An arginine stands out on this STAS domain-containing protein from Archangiaceae: a long, positively charged side chain in a helical site made largely of nonpolar and small polar residues.

Target sequence: MSWRMTFEYDPQNDVVLAHFSRCLLVSAVDVQQWKADMEEKLSQFGRKVDLLLNLEGLEVTFTAGRLFGQARREVLERYTQRAYCYGGDEMTRMFLSTSGVLHGHPVNQYETRVQALMALLSERDAMRRRTTVMRPSSAHQLAAVR

Starting minibinder: SLREQKAEVRAELIQAMAEYWAVLNAIDEERENLGSADPDLVELAREWLAVVKRLFRLFAEVSRLVEEEERRQ

Predicted structure:
Amino acid sequence: MSWRMTFEYDPQNDVVLAHFSRCLLVSAVDVQQWKADMEEKLSQFGRKVDLLLNLEGLEVTFTAGRLFGQARREVLERYTQRAYCYGGDEMTRMFLSTSGVLHGHPVNQYETRVQALMALLSERDAMRRRTTVMRPSSAHQLAAVR
Amino acid sequence: SLREQKAEVRAELIQAMAEYWAVLNAIDEERENLGSADPDLVELAREWLAVVKRLFRLFAEVSRLVEEEERRQ
């Protein structure tokens, strides 16, 4: 199998970028290998990360679609705080949408890298605002500490 | 419009695939618990067949709409 899976860290946005090359998933064995490789790479960060997945170069066949959706969900739940994806062929995108319907969760998929990144950053900012609103006045707390 | 028809069939296909995957999940769970001769597996096999027939029809319709869209471009 000649597939390649590469991970880059973008320190400016604090986002991990995943790329795939010649990753063809046909069988349960292929899906389990893909899952294992994802887990190996993501575990190296030592924390849950914000992940941006480029689906280009990842091809999932009908026979692997169900198990791929399940494996992807399991990996993302364990190793990511937020995960967004973009690109990819229509069949792979449909399998992801199907997994989202089956499990009652959005799959955060977009057409382009910019759209996916903007959505990720928007969610991150929204969560920060929710956390700030739920706490006592920051000025009061900062004055007590400073 | 052709774009609207394609989107509607795509949505139906996604929903049908989710139902199919749910049946496959139930079959896998039943085989783990009780073995392949379980009467509940027979009933799931009937549901499986019904969903597969619907999936074939929907895939054929998507293919036709994609071909029609390509001819118009």

That arginine, target Arg66, meets Trp21, Leu24, Asn25 and Asp28 on the binder's first helix. The same helix runs along the target surface from Glu90 to Leu102, while the second places Phe59 against target Phe62 and Met91. All structures here are modelled, and every stated effect on binding comes from a calculated score of the interface, with nothing measured in the laboratory. Each mutant is made from, and compared with, the best design so far, called the reference.

## Mutant 1

With R10Y+I14V+W21H, predicted affinity falls steeply. The mutant cannot be placed reliably, so only the old contacts offer clues. Binder Arg10 forms a salt bridge with target Glu90, Ile14 rests on target Ser97 and Thr98, and Trp21 spans target Gly65, Arg66, Phe95, Thr98, Ser99 and Leu102. A smaller, more polar histidine probably cannot fill that space, though any of the mutations may contribute.

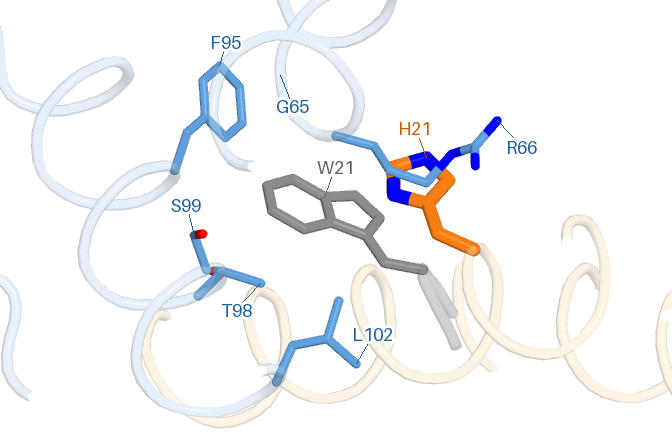
W21H, overlaid on the reference pose, near target Gly65, Arg66, Phe95 and Leu102, with the old side chain gray, the new one orange and target residues blue. Throughout, dashed lines are the polar contacts of just the one model drawn; some don't hold up in repeat predictions, and the text doesn't count them.

## Mutant 2

L13I+N25D leaves predicted affinity about level and is not kept. Binder Asp25 turns a hydrogen bond with target Arg66 into a salt bridge, while Ile13 only grazes target Met94, against which leucine packs. A gain and a loss may cancel, or both may be small.

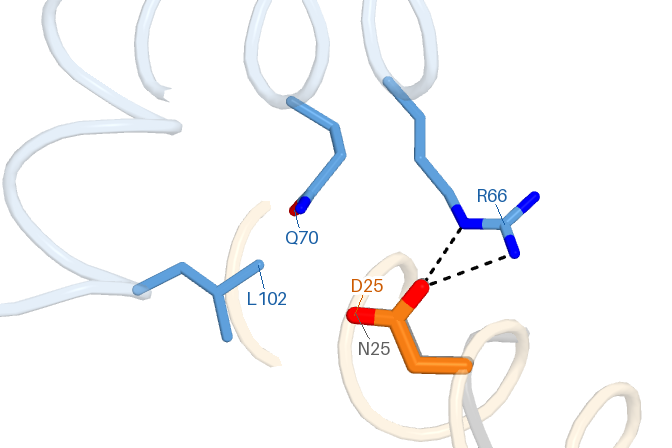
N25D beside target Arg66, Gln70 and Leu102.

## Mutant 3

N25D+D38S+V62Y is far superior by the score and becomes the reference. Binder Asp25 again pairs with target Arg66, and loop position 38 stays out of the interface. On the second helix, where valine has no lasting contact, Tyr62 lies against target Glu90 and Met94 and hydrogen-bonds to the glutamate. Since N25D brings no net gain in mutant 2, the tyrosine's longer reach is a plausible cause, although it is not tested alone.

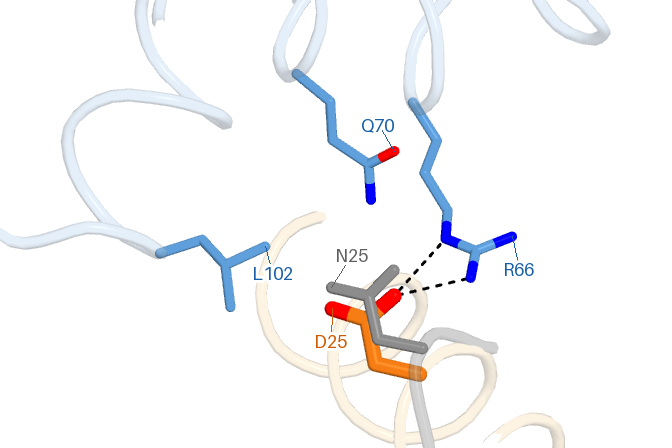
N25D with target Arg66, Gln70 and Leu102.

## Mutant 4

The calculation strongly disfavors M17Y+D25Y and finds no dependable binding mode. In the reference, binder Met17 lies on target Phe95 and Thr98, and Asp25 pairs with target Arg66. A rigid ring may fit poorly in place of flexible methionine, and tyrosine at 25 has no charge to offer the arginine.

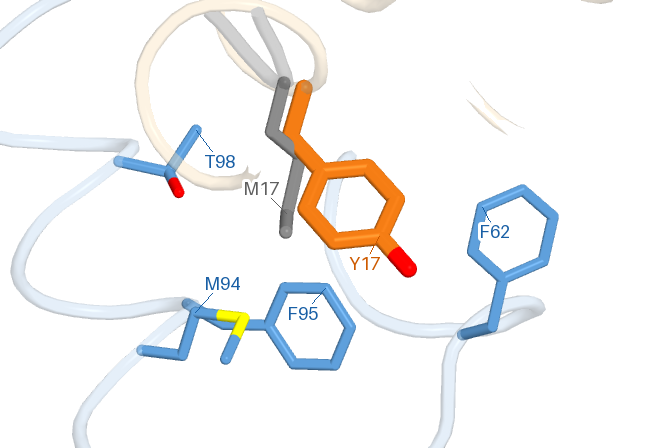
M17Y among target Phe62, Met94, Phe95 and Thr98.

## Mutant 5

Predicted affinity is much lower for M17R+Y20P+F59W, and its placement is uncertain. The replaced binder residues cover a mostly nonpolar patch of the target: Met17 on Phe95 and Thr98, Tyr20 on Phe62, and Phe59 on Phe62 and Met91. A buried charge, a helix-breaking proline or an oversized ring could each be responsible.

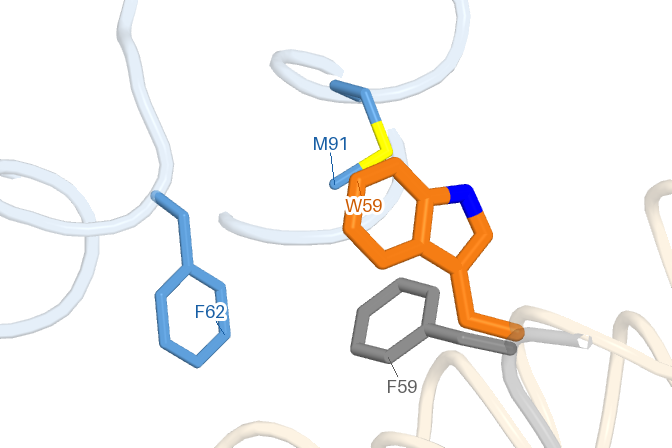
F59W, overlaid on the reference pose, near target Phe62 and Met91.

## Mutant 6

R10G+A18P+D25A is far inferior by the score, with no trustworthy model of the complex. It removes the binder side chains that form salt bridges with target Glu90 and Arg66, and puts proline where Ala18 touches target Val101. Glycine and proline both tend to destabilize helices, so the first helix itself may suffer.

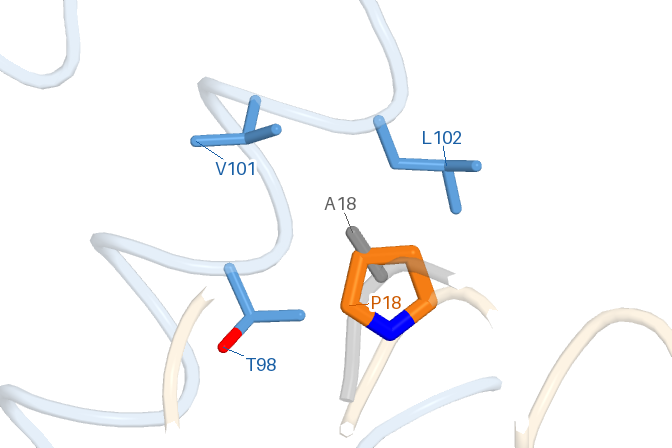
A18P facing target Thr98, Val101 and Leu102.

## Mutant 7

Predicted affinity rises with W48E+L65I, and both mutations are carried forward. Neither of these second-helix positions touches the target consistently, before or after, and binder Tyr62 loses its packing against target Glu90. The contacts do not explain the gain.

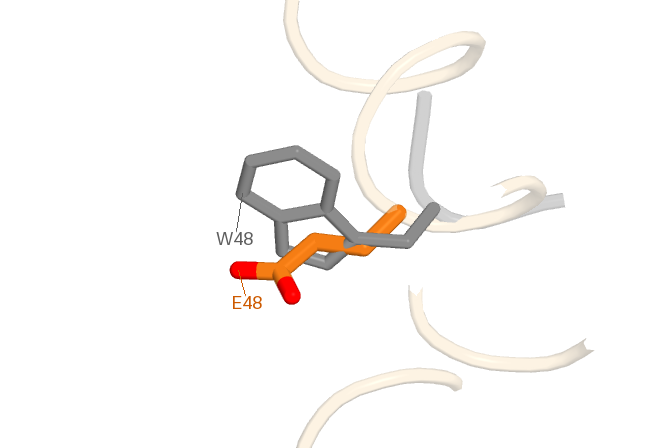
W48E on the binder, with no target residue near enough to draw.

## Mutant 8

For R10S+I14N+A18V, predicted affinity decreases sharply. Binder Ser10 escapes the like charge of target Arg93 but gives up Glu90 and Met94. Asn14 trades packing on target Ser97, Thr98 and Val101 for a hydrogen bond to Thr98, and Val18 keeps target Val101 while exchanging Leu102 for Thr98. Binder Leu13 and Tyr62 also leave Met94. New contacts elsewhere apparently cannot repay the lost salt bridge and nonpolar cover.

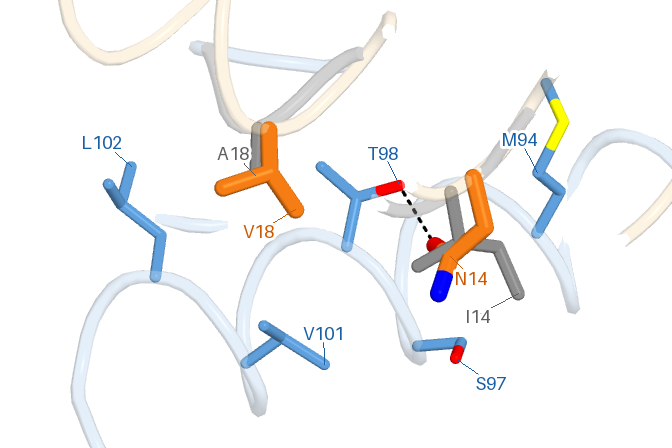
I14N+A18V along target Met94, Ser97, Thr98, Val101 and Leu102.

## Mutant 9

M17N+A18V+A22Q is disfavored by the calculation. Binder Val18 keeps alanine's partners, target Val101 and Leu102, and Gln22 makes fuller contact with Leu102. Asn17, however, retains target Thr98 and loses Phe95. A polar amide in such oily surroundings may be the cost, though the extra bulk at 18 cannot be excluded.

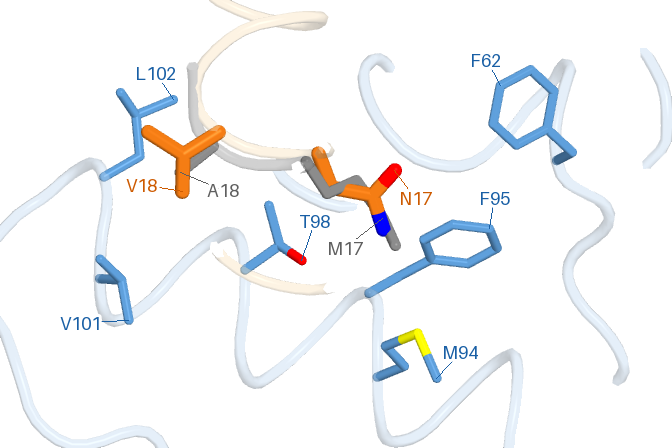
M17N+A18V near target Phe95, Thr98, Val101 and Leu102.

## Mutant 10

Predicted affinity increases with L13I+Q15Y+Y20D, the new reference. Binder Tyr15 lies against target Val101, which glutamine only brushes. Ile13 and Asp20 let go of target Met94 and Phe62 respectively, and Met17 leaves target Phe95 and Thr98. The binder's second helix meanwhile gains ground: Phe56 reaches target Phe62, Phe59 target Phe95, and Tyr62 target Met91. This added aromatic packing may outweigh the losses, but no single mutation can be credited.

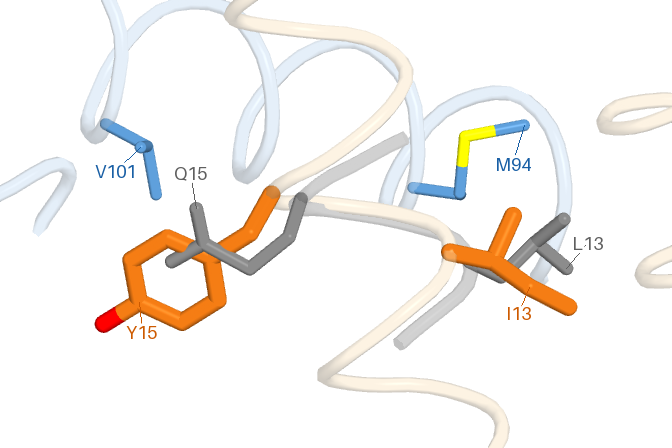
Q15Y+L13I with target Met94 and Val101.

## Mutant 11

A18G+W21Y+L55V is inferior by the score. Binder Tyr21 keeps target Arg66 and Leu102 and hydrogen-bonds to Thr98, but misses Gly65, Phe95 and Ser99. Gly18 scarcely reaches target Leu102, and Val55 moves from target Phe62 to Thr98. The whole binder shifts, drawing Ile14 off its former partners and onto target Val101. Smaller side chains seem to loosen the fit.

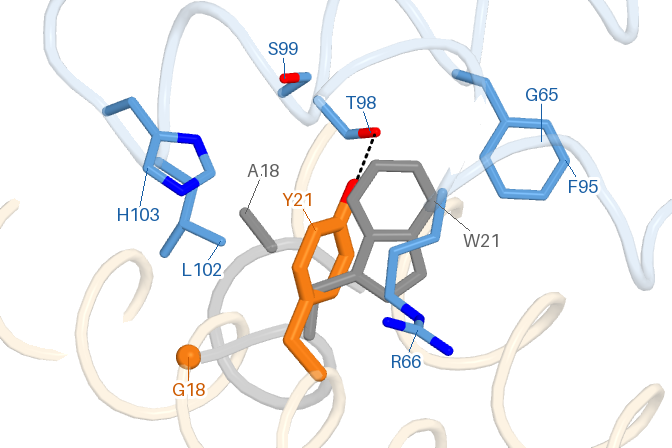
W21Y+A18G near target Arg66, Phe95, Thr98 and Leu102.

## Mutant 12

Y15V+W21Q has far lower predicted affinity, and no convincing bound arrangement emerges. The binder loses both the ring that covers target Val101 and the indole lodged between the target helices bearing Arg66 and Phe95. Flexible, polar glutamine is probably a poor substitute for that broad, flat surface.

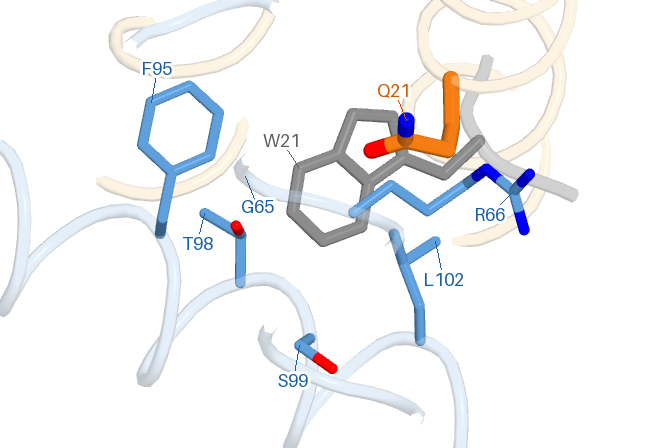
W21Q amid target Gly65, Arg66, Phe95, Thr98, Ser99 and Leu102.

## Mutant 13

A18Y+W21S+S63R is heavily disfavored by the calculation, which leaves its position on the target unresolved. Serine would vacate most of the space held by binder Trp21, while Tyr18 may crowd target Val101 and Leu102. Binder Ser63 only skims target Met91, and the effect of arginine there is unclear.

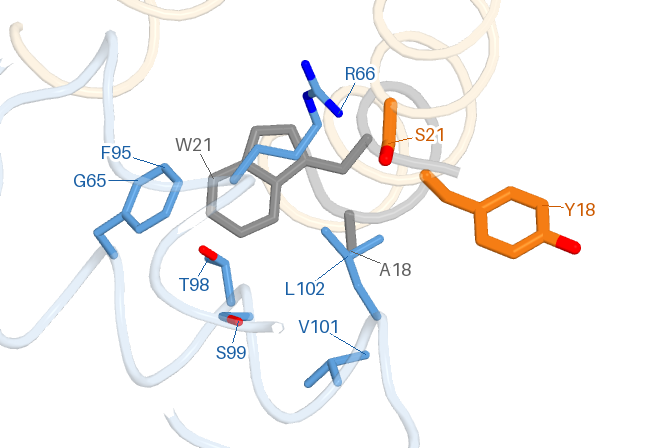
W21S+A18Y beside target Arg66, Phe95, Val101 and Leu102.

## Mutant 14

D40R+A50P+F56A is about equal by the score, so the reference stands. Binder positions 40 and 50 have no persistent target contact in either design, and Ala56 still touches target Phe62. The large ring at 56 thus appears dispensable. The proline seems tolerated despite lying in a helix, which the contacts do not account for.

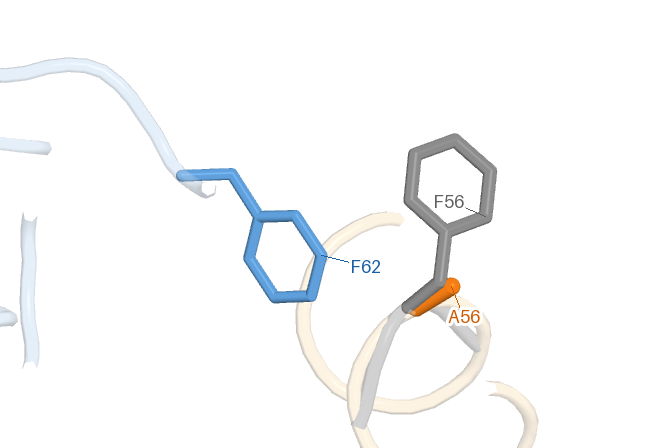
F56A next to target Phe62.

## Mutant 15

Predicted affinity falls greatly with Y15I+L55W, and the complex cannot be modelled with confidence. In the reference, binder Tyr15 covers target Val101 and Leu55 abuts target Phe62. Tryptophan may be too large for the leucine's place, although losing the ring at 15 could also matter.

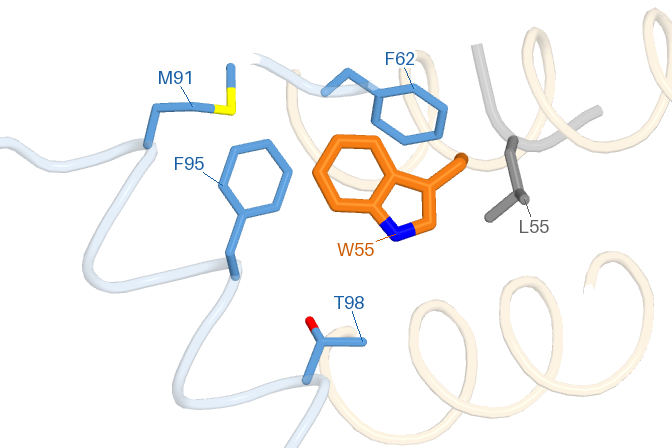
L55W near target Phe62, Met91, Phe95 and Thr98.

## Mutant 16

By the score, I14T+F59L is far inferior. Binder Ile14 packs against target Met94, Ser97 and Thr98, whereas Thr14 merely brushes Val101 and Leu102. Leu59 keeps target Met94 and adds Ser97 but loses Phe62, Met91 and Phe95. The binder slides, taking Tyr15 and Ala18 off target Val101. One or both of the larger original side chains probably help hold it in register.

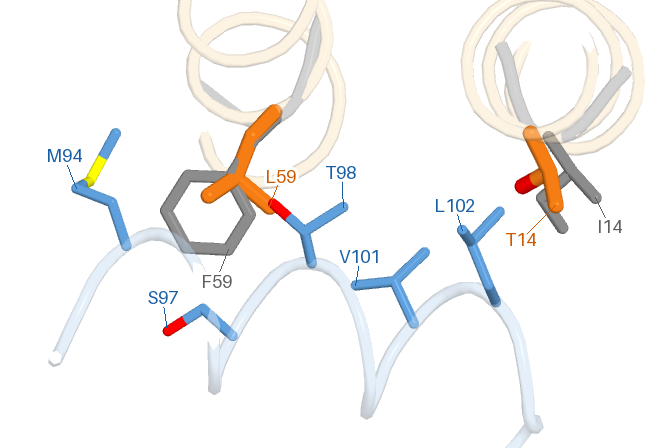
F59L+I14T, with the old binder overlaid on the new pose, near target Met94, Ser97, Thr98, Val101 and Leu102.

## Mutant 17

W21Q+S63M+V66N brings a large decrease in predicted affinity. The binder sits differently, and its Gln21 retains only target Arg66 and Leu102 from the tryptophan's surroundings. Met63 finds no stable partner, and Asn66 loses valine's contact with target Glu90. As in mutant 12, the missing indole is the likeliest cause, though again it is not the only change.

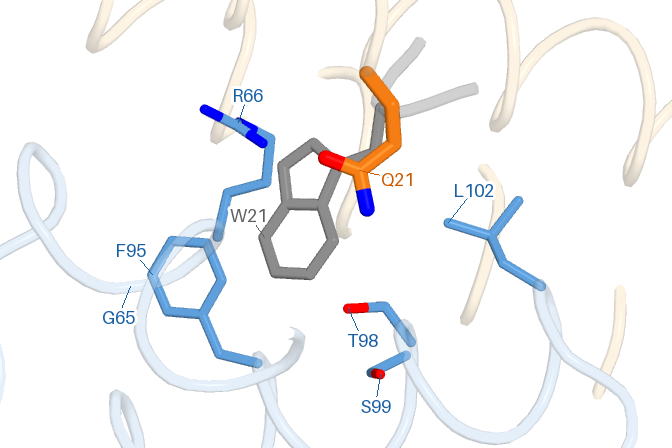
W21Q with target Gly65, Arg66, Phe95, Thr98, Ser99 and Leu102.

## Mutant 18

Predicted affinity is lower with M17V+L55M. Binder Val17 keeps target Met94 and adds Thr98, and Met55 stays on target Phe62, but binder Phe56 loses that ring. Given mutant 14, this contact is a weak explanation. Valine's poorer helix-forming tendency may play a part.

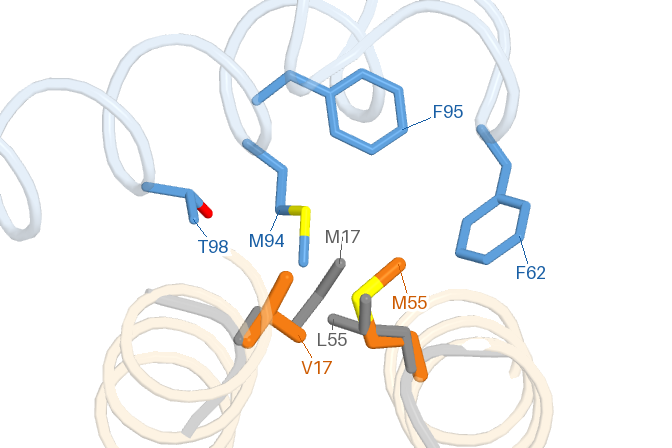
M17V+L55M among target Phe62, Met94, Phe95 and Thr98.

## The resulting design

The best design is mutant 10, whose predicted affinity is far higher than that of the start. It accumulates N25D+D38S+V62Y, W48E+L65I and L13I+Q15Y+Y20D, and its interface is modelled with confidence.

Final sequence: SLREQKAEVRAEIIYAMAEDWAVLDAIDEERENLGSASPDLVELAREELAVVKRLFRLFAEYSRIVEEEERRQ

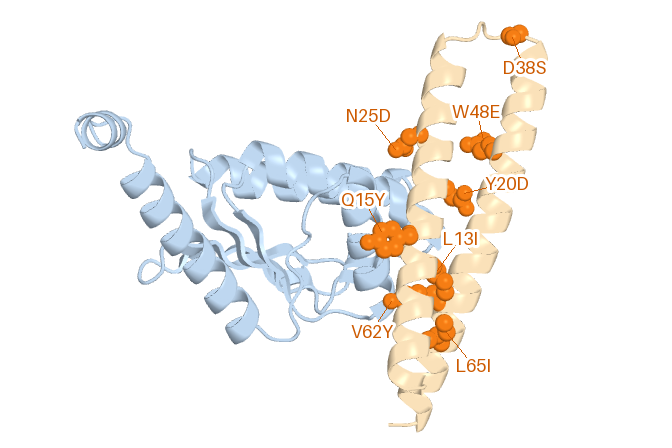
The whole final complex, with the target pale blue, the binder pale orange and side chains that differ from the start as orange spheres.

## What the target favors

The predictions favor a tryptophan at binder position 21, spanning the target from Gly65 and Arg66 to Phe95, Thr98, Ser99 and Leu102. Every mutant that replaces it is disfavored, even with tyrosine. Nearby, binder Asp25 and Asp28 complement the charge of target Arg66, and Leu24 packs against it. The rest of the first helix covers the target from Met94 to Leu102 with a branched nonpolar residue at 14, an aromatic at 15, a flexible methionine at 17 and a small alanine at 18.

On the second helix, the favored arrangement has phenylalanine at 59 against target Phe62, Met91, Met94 and Phe95, tyrosine at 62 over the two methionines, leucine at 55 on target Phe62 and valine at 66 beside target Glu90. Rings at binder positions 20 and 56 appear optional.

Because the mutations come in groups, each preference is an inference. Together, the predictions argue against shrinking the side chains at binder positions 14, 17, 21 and 59 or making them polar, against bulky rings at 18 and 55, against removing the acid at 25, and against proline or glycine on the binding face of the first helix.